Nanobody changes against a PaaI family thioesterase

A lone tyrosine stands among the β-strands and loops that form the binding site on the target, a PaaI family thioesterase from Eubacteriales. The binder is a nanobody with three binding loops, CDR1 to CDR3. All structures and effects here are model predictions, untested by experiment.

Target: MKLVTEEDFRAYAKSNPFMEYNHISIVSVSPDHCVVKVELAPESKNRNGYAHGGLLYAMADCVAGIVSRTDGADYVTQSAHMNFLHNVQSGTLYAAAETVRRGHKLAIFHVTVTDEKGDLLIDGVVDMFRITP

Starting nanobody: QVQLQESGGGLVQAGGSLRLSCAASERLSRIMLMGWFRQAPGREREFLAQINLIEGKKYYAESVKDRTTISRDNAKNTVYLEMNNLNADDTGIYFCAALRLVVRATSEEYYYWGQGTQVTVSS

The two are predicted to dock like this:
Amino acid sequence: MKLVTEEDFRAYAKSNPFMEYNHISIVSVSPDHCVVKVELAPESKNRNGYAHGGLLYAMADCVAGIVSRTDGADYVTQSAHMNFLHNVQSGTLYAAAETVRRGHKLAIFHVTVTDEKGDLLIDGVVDMFRITP
Amino acid sequence: QVQLQESGGGLVQAGGSLRLSCAASERLSRIMLMGWFRQAPGREREFLAQINLIEGKKYYAESVKDRTTISRDNAKNTVYLEMNNLNADDTGIYFCAALRLVVRATSEEYYYWGQGTQVTVSS
């Protein structure tokens, strides 16, 4: 199914079991733009009460995946690198992606996860591989 | 790189109001936070107000919250500061600042600053 409108992307995210399970929702989406959020819940946290590193990674991967598909093609994650710089115990987190380059097969994105105050939790790069002709 | 341009400063009489504009060179949808600060001569830069552009939440310094409003106009890529009931302590240079949605930890600057606009309150 080709994702074209904001409604298409919101329906895609809502039907995504992993995003639903982890409370990852779309705040905004448009060509080469996406913001997702998580409102931290007890199940979002590691044993020390901080946001789980896997959840932070999942937010970054999801937002890059969504942004990559705004060109009408489909993608899978080829590789990713994340620096985990800061963490929090509560509140809302935001993830966003910025296109670095769209090649024929590879699209490269800078990704950021921040808290409501703008403190940077993740600085990363995600390489998305185009799987549609 | 976000370029910010403040306008609307100048001479204002005590008891009056100011309305400052901060125009961004980028769409507001690419910016996470925009805010206003001021600096009087010989003093530290003071936070006044900011808006989280993702979901519109506004924050105000306690000292000015009763007479200050921050607002946005997405079509003009502009954020505004309105402050009423001005007094001499409000004299200073007013700066706009912005934090982009996507930043790099290795960047020399996370926040972008305007050049500032002078506000002078006369009695």

Numbering is sequential along each chain, not by an antibody scheme. Every change is in the nanobody, and each round is compared with the working design, the best so far.

1. Problem: What does Met32Phe/Val103Arg/Ala105Ser do to the starting design? Solution: The predicted effect is negative. Phe32 in CDR1 adds contact with target Tyr94. In CDR3, Arg103 hydrogen-bonds to target Thr114 and the Gly118 backbone, while its own backbone bond moves from target Thr112 to His110. Ser105 adds a hydrogen bond to target Asp123. These gains do not explain the decline, and the starting design stays.

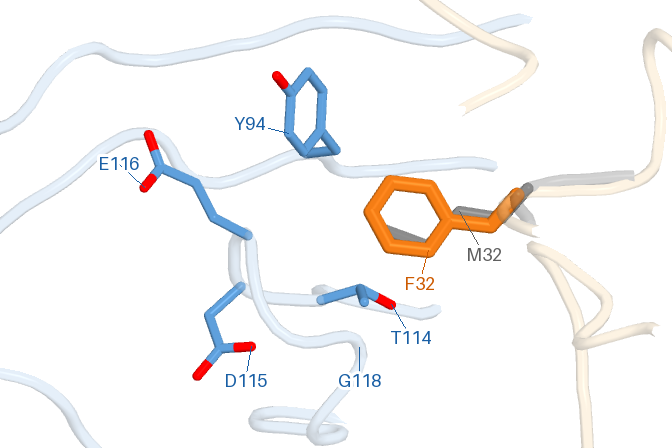
Met32Phe near target Tyr94, Thr114 and Gly118, with the old side chain gray, the new one orange and target residues blue. Throughout, dashed lines are the polar contacts of just the one model drawn; the text follows the consensus of the predictions, so the two can differ.

2. Problem: How does Lys57Thr/Arg104His/Ala105Tyr fare? Solution: Predicted affinity is lower. His104 still rests against target His110 but lacks the arginine's hydrogen bond to it and salt bridge to target Asp123, a plausible cost. Tyr105 adds contact with target Asn83 and Leu85, while CDR2 position 57 gives up only a faint touch. Nothing is kept.

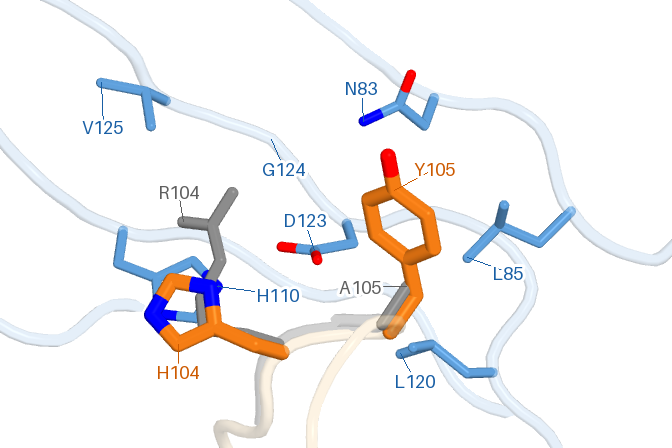
Ala105Tyr and Arg104His beside target Asn83, Leu85, His110 and Asp123.

3. Problem: What follows from Asn52Leu/Leu99Gln/Ala105Tyr? Solution: Predicted binding is about level. Leu52 in CDR2 settles against target Tyr94, Gln99 in CDR3 hydrogen-bonds to the target Gly118 backbone, and Tyr105 again reaches target Asn83 and Leu85. Binder Met32, however, leaves target Glu116. With no net gain, the starting design stays.

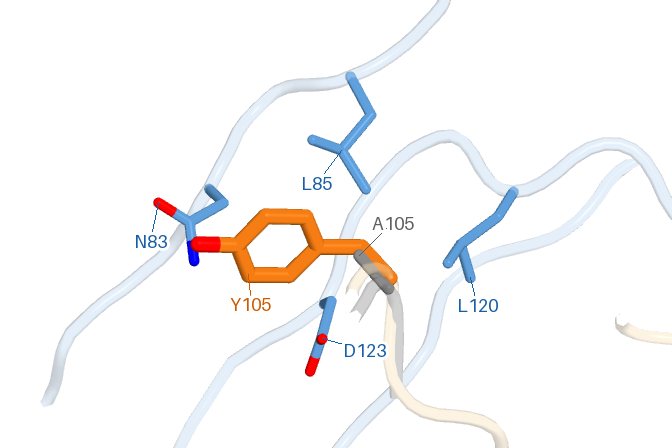
Ala105Tyr with target Asn83, Leu85 and Asp123.

4. Problem: How does CDR3 respond to Leu101Ile/Val103Ala/Ala105Gly? Solution: The set is predicted to diminish binding sharply and is dropped. The nanobody cannot be placed reliably, so only the old contacts are known: Leu101 lies on target Val35 and Ala96, while the backbones of Val103 and Ala105 bond to target Thr112 and Asp123. Altered branching, smaller side chains and a flexible glycine may together unsettle this stretch.

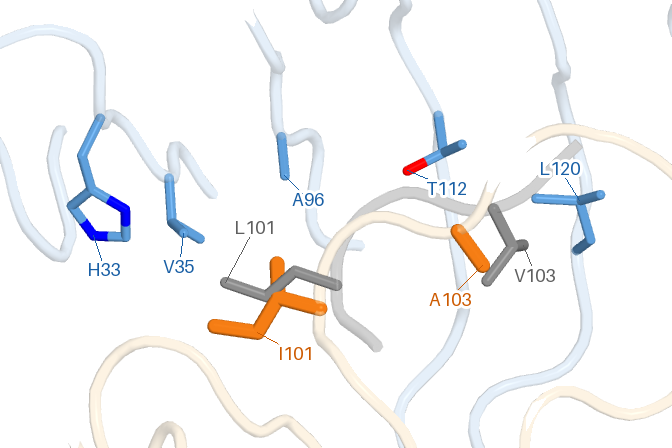
Leu101Ile and Val103Ala near target Val35, Ala96, Thr112 and Leu120.

5. Problem: What comes of Val102Ala/Val103Leu/Thr106Ile? Solution: This variant is predicted to bind far worse, with no dependable placement. In the working design, Val102 nestles against target Ala96, Ala97, Glu98 and His110, a patch alanine may be too small to cover. The changes at 103, beside target Leu120, and at the peripheral 106 could also contribute. All are discarded.

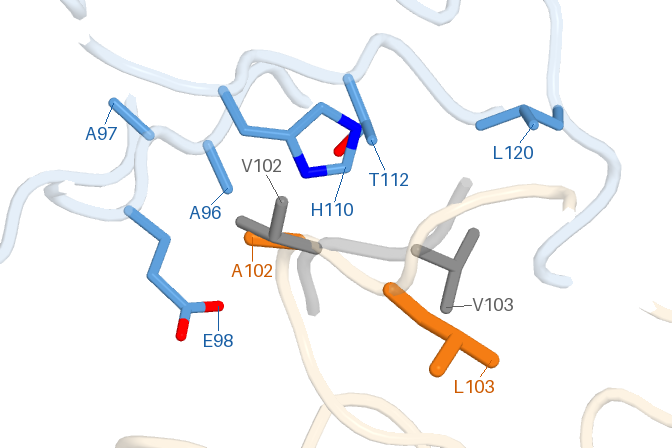
Val102Ala and Val103Leu near target Ala96, Glu98, His110 and Leu120.

6. Problem: What does Met32Phe/Leu33Phe/Asn52Gln do in CDR1 and CDR2? Solution: It is predicted to boost binding and becomes the working design. Phe32 gains target Tyr94, keeps Thr114 and Gly118, and releases Glu116. Phe33 lies against target Lys117 and Gly118, which leucine only grazes, and the longer Gln52 hydrogen-bonds to target Tyr94. Flat rings probably suit the exposed backbone around a glycine, though no single change can take the credit.

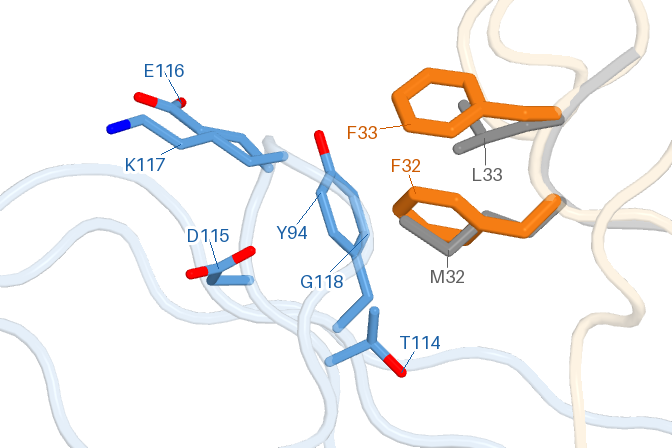
Met32Phe and Leu33Phe beside target Tyr94, Thr114, Lys117 and Gly118.

7. Problem: Where does Phe32Ser/Leu101Phe/Tyr110Trp lead? Solution: Predicted affinity is much lower, so the working design stands. Little Ser32 loses the ring's contacts with target Tyr94, Thr114 and Gly118, a likely source of harm. Phe101 reaches target Tyr94 and binder Trp110 meets target Leu120, but binder Ile54 comes away from target Val35.

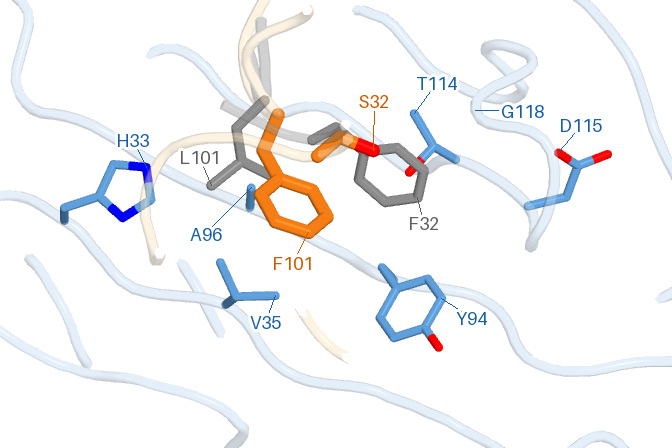
Leu101Phe and Phe32Ser near target Val35, Tyr94, Ala96 and Thr114.

8. Problem: What happens with Arg30Val/Arg100His/Arg104Asn? Solution: The predicted effect is negative, and the arginines stay. Val30 in CDR1 cannot hydrogen-bond to the target Asp32 backbone, His100 loses the salt bridge to target Glu98, and Asn104 only brushes target His110. Long, positive side chains seem better matched to this acidic surface.

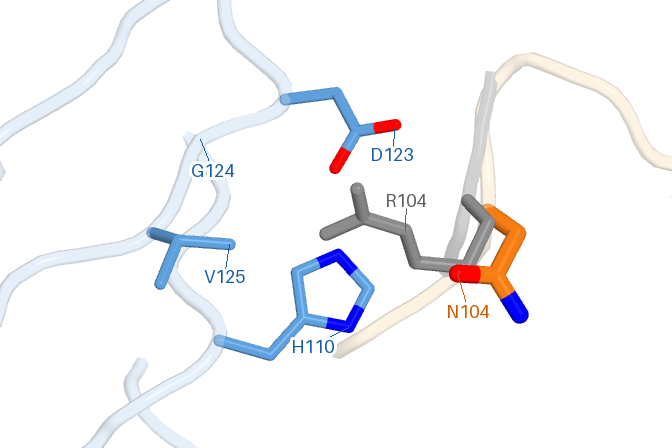
Arg104Asn beside target His110 and Asp123.

9. Problem: How does Lys58Thr/Val103Arg/Ala105Ser fare? Solution: It is predicted to bind better and is carried forward. Arg103 keeps contact with target Leu120 and hydrogen-bonds to target His110, Thr114 and Gly118, Ser105 adds a bond to target Asp123, and position 58 stays clear of the target. The same CDR3 pair belongs to the losing set of round 1, so its value may depend on the surrounding changes.

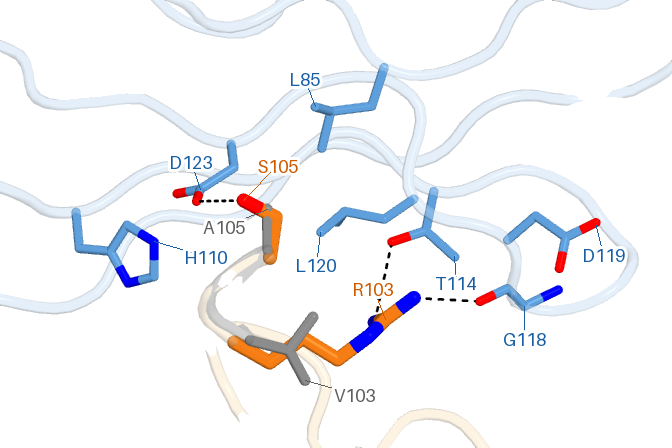
Val103Arg and Ala105Ser among target His110, Thr114, Gly118, Leu120 and Asp123.

10. Problem: What is the effect of Leu99His/Arg100Lys/Val102Lys? Solution: Predicted affinity is far lower, and no trustworthy complex emerges. Lys100 retains the charge that pairs with target Glu98, but His99 replaces a leucine resting on target Gly118, and Lys102 puts a long, charged chain where valine fits against target Ala96. That mismatch is a reasonable suspect, though unproven. The working design stands.

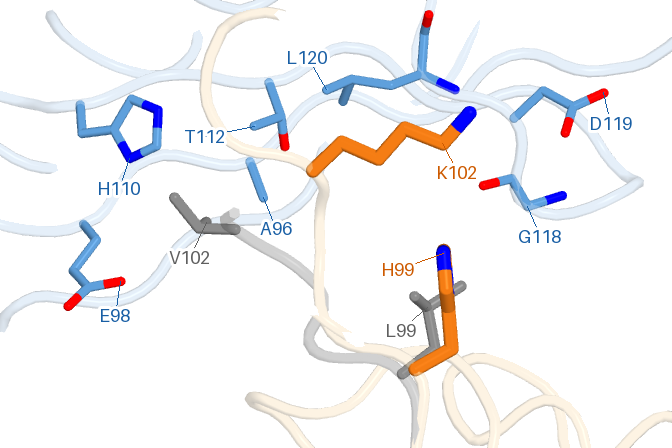
Val102Lys and Leu99His laid onto the earlier design's pose, near target Ala96, Glu98, His110 and Gly118.

11. Problem: What does Arg100Gly/Arg103Gly/Ser105Ala do to CDR3? Solution: The predicted effect is strongly negative. All three positions lose steady contact, giving up the salt bridge to target Glu98 and the hydrogen bonds they make to target His110, Thr114, Gly118 and Asp123. The glycines probably loosen the loop as well. Binder Arg104 moves from target His110 to Gly118, and nothing is retained.

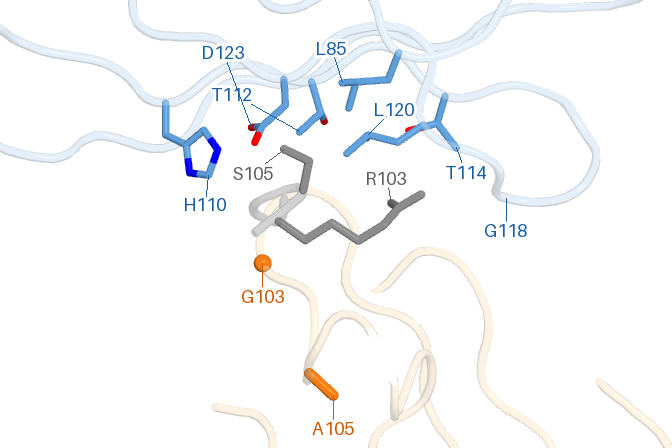
Arg103Gly and Ser105Ala near target His110, Thr114, Leu120 and Asp123.

12. Problem: What about Phe32Met/Ile54Asp/Arg103Thr, spanning all three loops? Solution: The variant is predicted to bind much worse, and its position on the target is uncertain. Asp54 brings charge where isoleucine covers target Val27, Val35 and Tyr94, probably a poor match for that greasy patch. The ring at 32 and the long reach at 103 disappear too, so blame cannot be divided. The set is dropped.

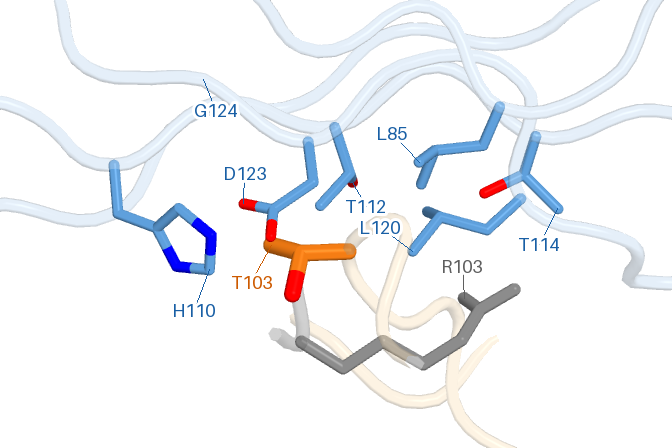
Arg103Thr laid onto the earlier design's pose, near target His110, Thr114 and Leu120.

13. Problem: How does Arg30Asn/Phe33His/Leu101Thr compare? Solution: It is predicted to diminish binding. Asn30 and Thr101 both meet target His33, giving up the bond to target Asp32 at position 30 and the contacts with target Ala96 and Thr112 at 101. Binder His33 only skims target Lys117. The new polar contacts seem a poor exchange, and the working design stays.

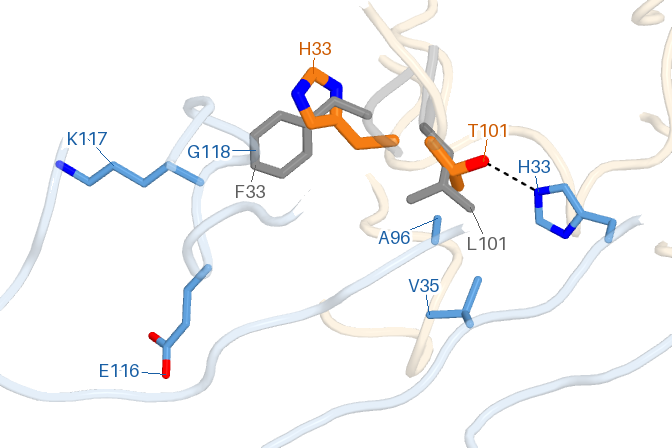
Leu101Thr and Phe33His near target His33, Ala96, Lys117 and Gly118.

14. Problem: What results from Glu55Tyr/Lys57Ile/Leu101Phe? Solution: Predicted affinity is much lower, with no reliable binding geometry. Glu55 in CDR2 forms a salt bridge with target Lys37 and a hydrogen bond with target Tyr94, and a neutral tyrosine cannot replace the charge pair. Lys57 has little contact to lose, but Phe101, also present in round 7, may share the blame. None is kept.

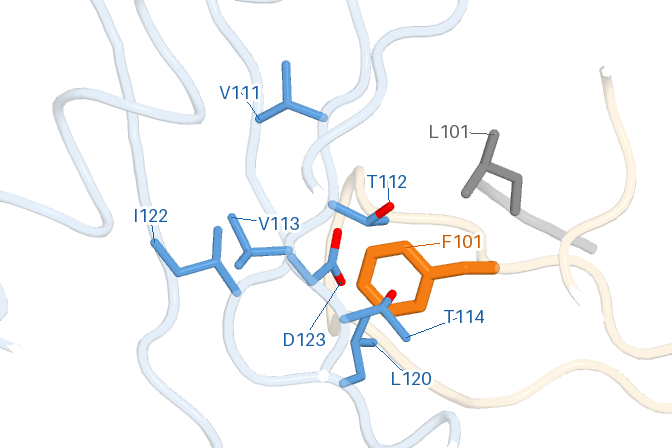
Leu101Phe laid onto the earlier design's pose, near target Thr112, Thr114 and Leu120.

15. Problem: How does Lys57Arg/Arg104Glu/Ser105Ala turn out? Solution: The predicted effect is negative. Glu104 loses the hydrogen bond to target His110 and the salt bridge to target Asp123, whose charge probably repels it. Ala105 keeps the backbone bond to that aspartate but lacks the hydroxyl, and Arg57 finds no lasting partner. The working design is unchanged.

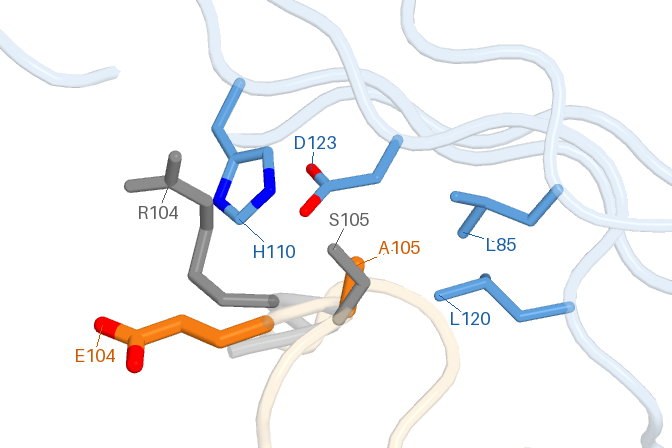
Ser105Ala and Arg104Glu beside target Leu85, His110 and Asp123.

16. Problem: What happens when Phe33Leu/Arg103Val/Ser105Ala restores three starting residues? Solution: The variant is predicted to bind far worse and is set aside. Leu33 has only a light touch on target Lys117 and Gly118. Val103 bonds through its backbone to target Thr112 but loses the links to target His110, Thr114 and Gly118, and Ala105 lacks serine's extra bond to target Asp123. Loosening both loops' hold around target Gly118 may explain the size of the drop.

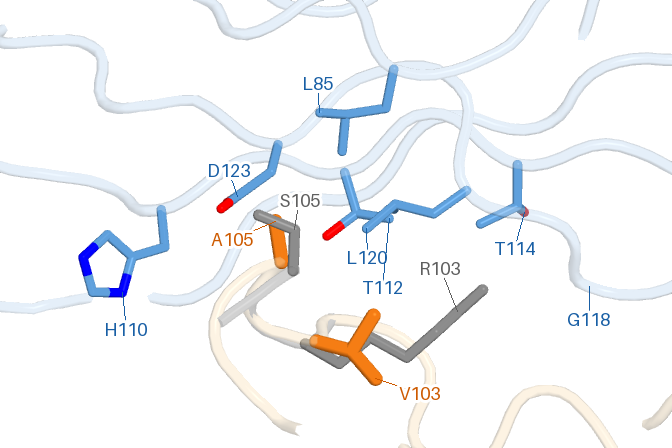
Arg103Val and Ser105Ala near target Thr112, Thr114, Gly118 and Asp123.

17. Problem: What does Ser29Asn/Phe33Lys/Leu99Tyr bring? Solution: Predicted affinity is lower. Asn29 meets target His33, Tyr99 still covers target Gly118, and Lys33 trades ring packing for a hydrogen bond to the target Lys117 backbone. Binder Phe32 and Arg103 both lose target Thr114, suggesting that the changes disturb their neighbours. Nothing is carried forward.

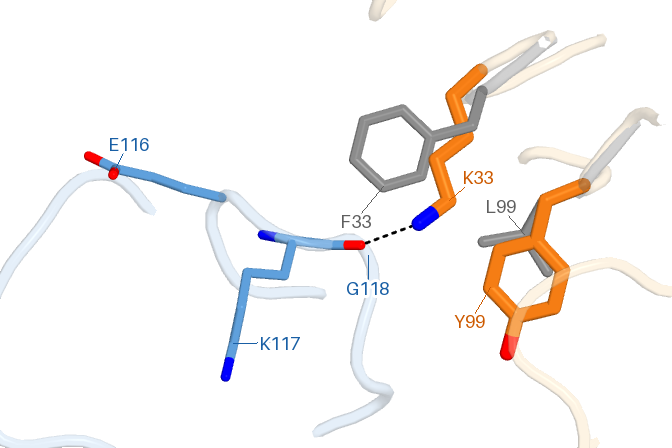
Phe33Lys and Leu99Tyr beside target Glu116, Lys117 and Gly118.

18. Problem: How does Ser105Ala/Glu109Asp/Tyr110Pro fare in CDR3? Solution: It is predicted to boost binding and becomes the working design. Ala105 keeps only its backbone bond to target Asp123, binder Arg103 loses its bond to target Thr114, and positions 109 and 110 have no steady target contact before or after. The contacts do not explain the gain, though proline might stiffen the loop in a useful shape.

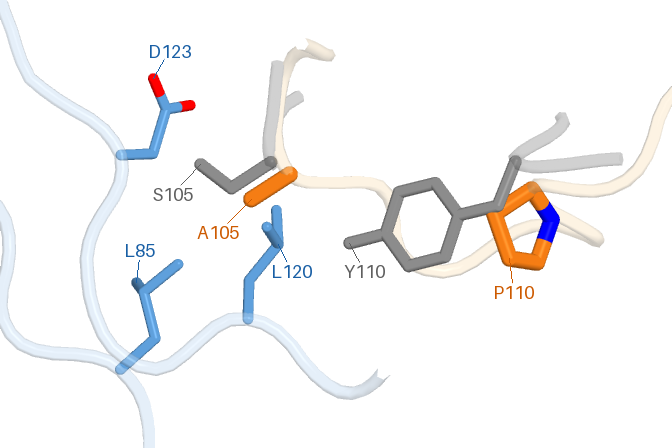
Ser105Ala and Tyr110Pro with target Leu85, Leu120 and Asp123.

The best design comes from round 18 and is predicted to bind far better than the start, with a confidently modelled interface. It carries Met32Phe/Leu33Phe/Asn52Gln/Lys58Thr/Val103Arg/Glu109Asp/Tyr110Pro.

Final nanobody: QVQLQESGGGLVQAGGSLRLSCAASERLSRIFFMGWFRQAPGREREFLAQIQLIEGKTYYAESVKDRTTISRDNAKNTVYLEMNNLNADDTGIYFCAALRLVRRATSEDPYYWGQGTQVTVSS

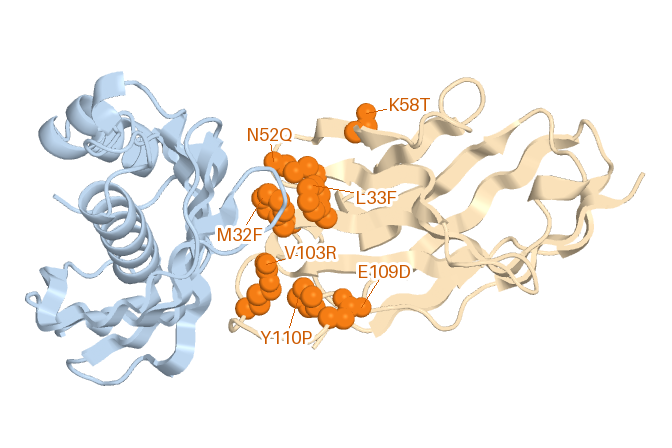
The final complex, with the target pale blue, the nanobody pale orange and side chains that differ from the start as orange spheres.

What does this target want? Since changes come in groups, each preference is an inference. The predictions favor phenylalanines at binder positions 32 and 33, covering target Tyr94 and the loop around Gly118. In CDR2 they favor hydrophobic Ile54 on target Val27 and Val35, Gln52 hydrogen-bonding to target Tyr94, and acidic Glu55 opposite target Lys37.

In CDR3, they favor aliphatic Leu101 and Val102 over target Ala96, and a small residue at 105 whose backbone bonds to target Asp123. Arginines suit the polar rim: binder 30 by target Asp32, 100 by Glu98, 104 by His110 and Asp123, and, alongside Phe33 and Gln52, 103 reaching Gly118.

The predictions argue against charge at 54 or 102, acid at 104, glycines within the contacting stretch of CDR3, and polar replacements for the CDR1 rings. Extra contacts alone do not guarantee higher predicted affinity.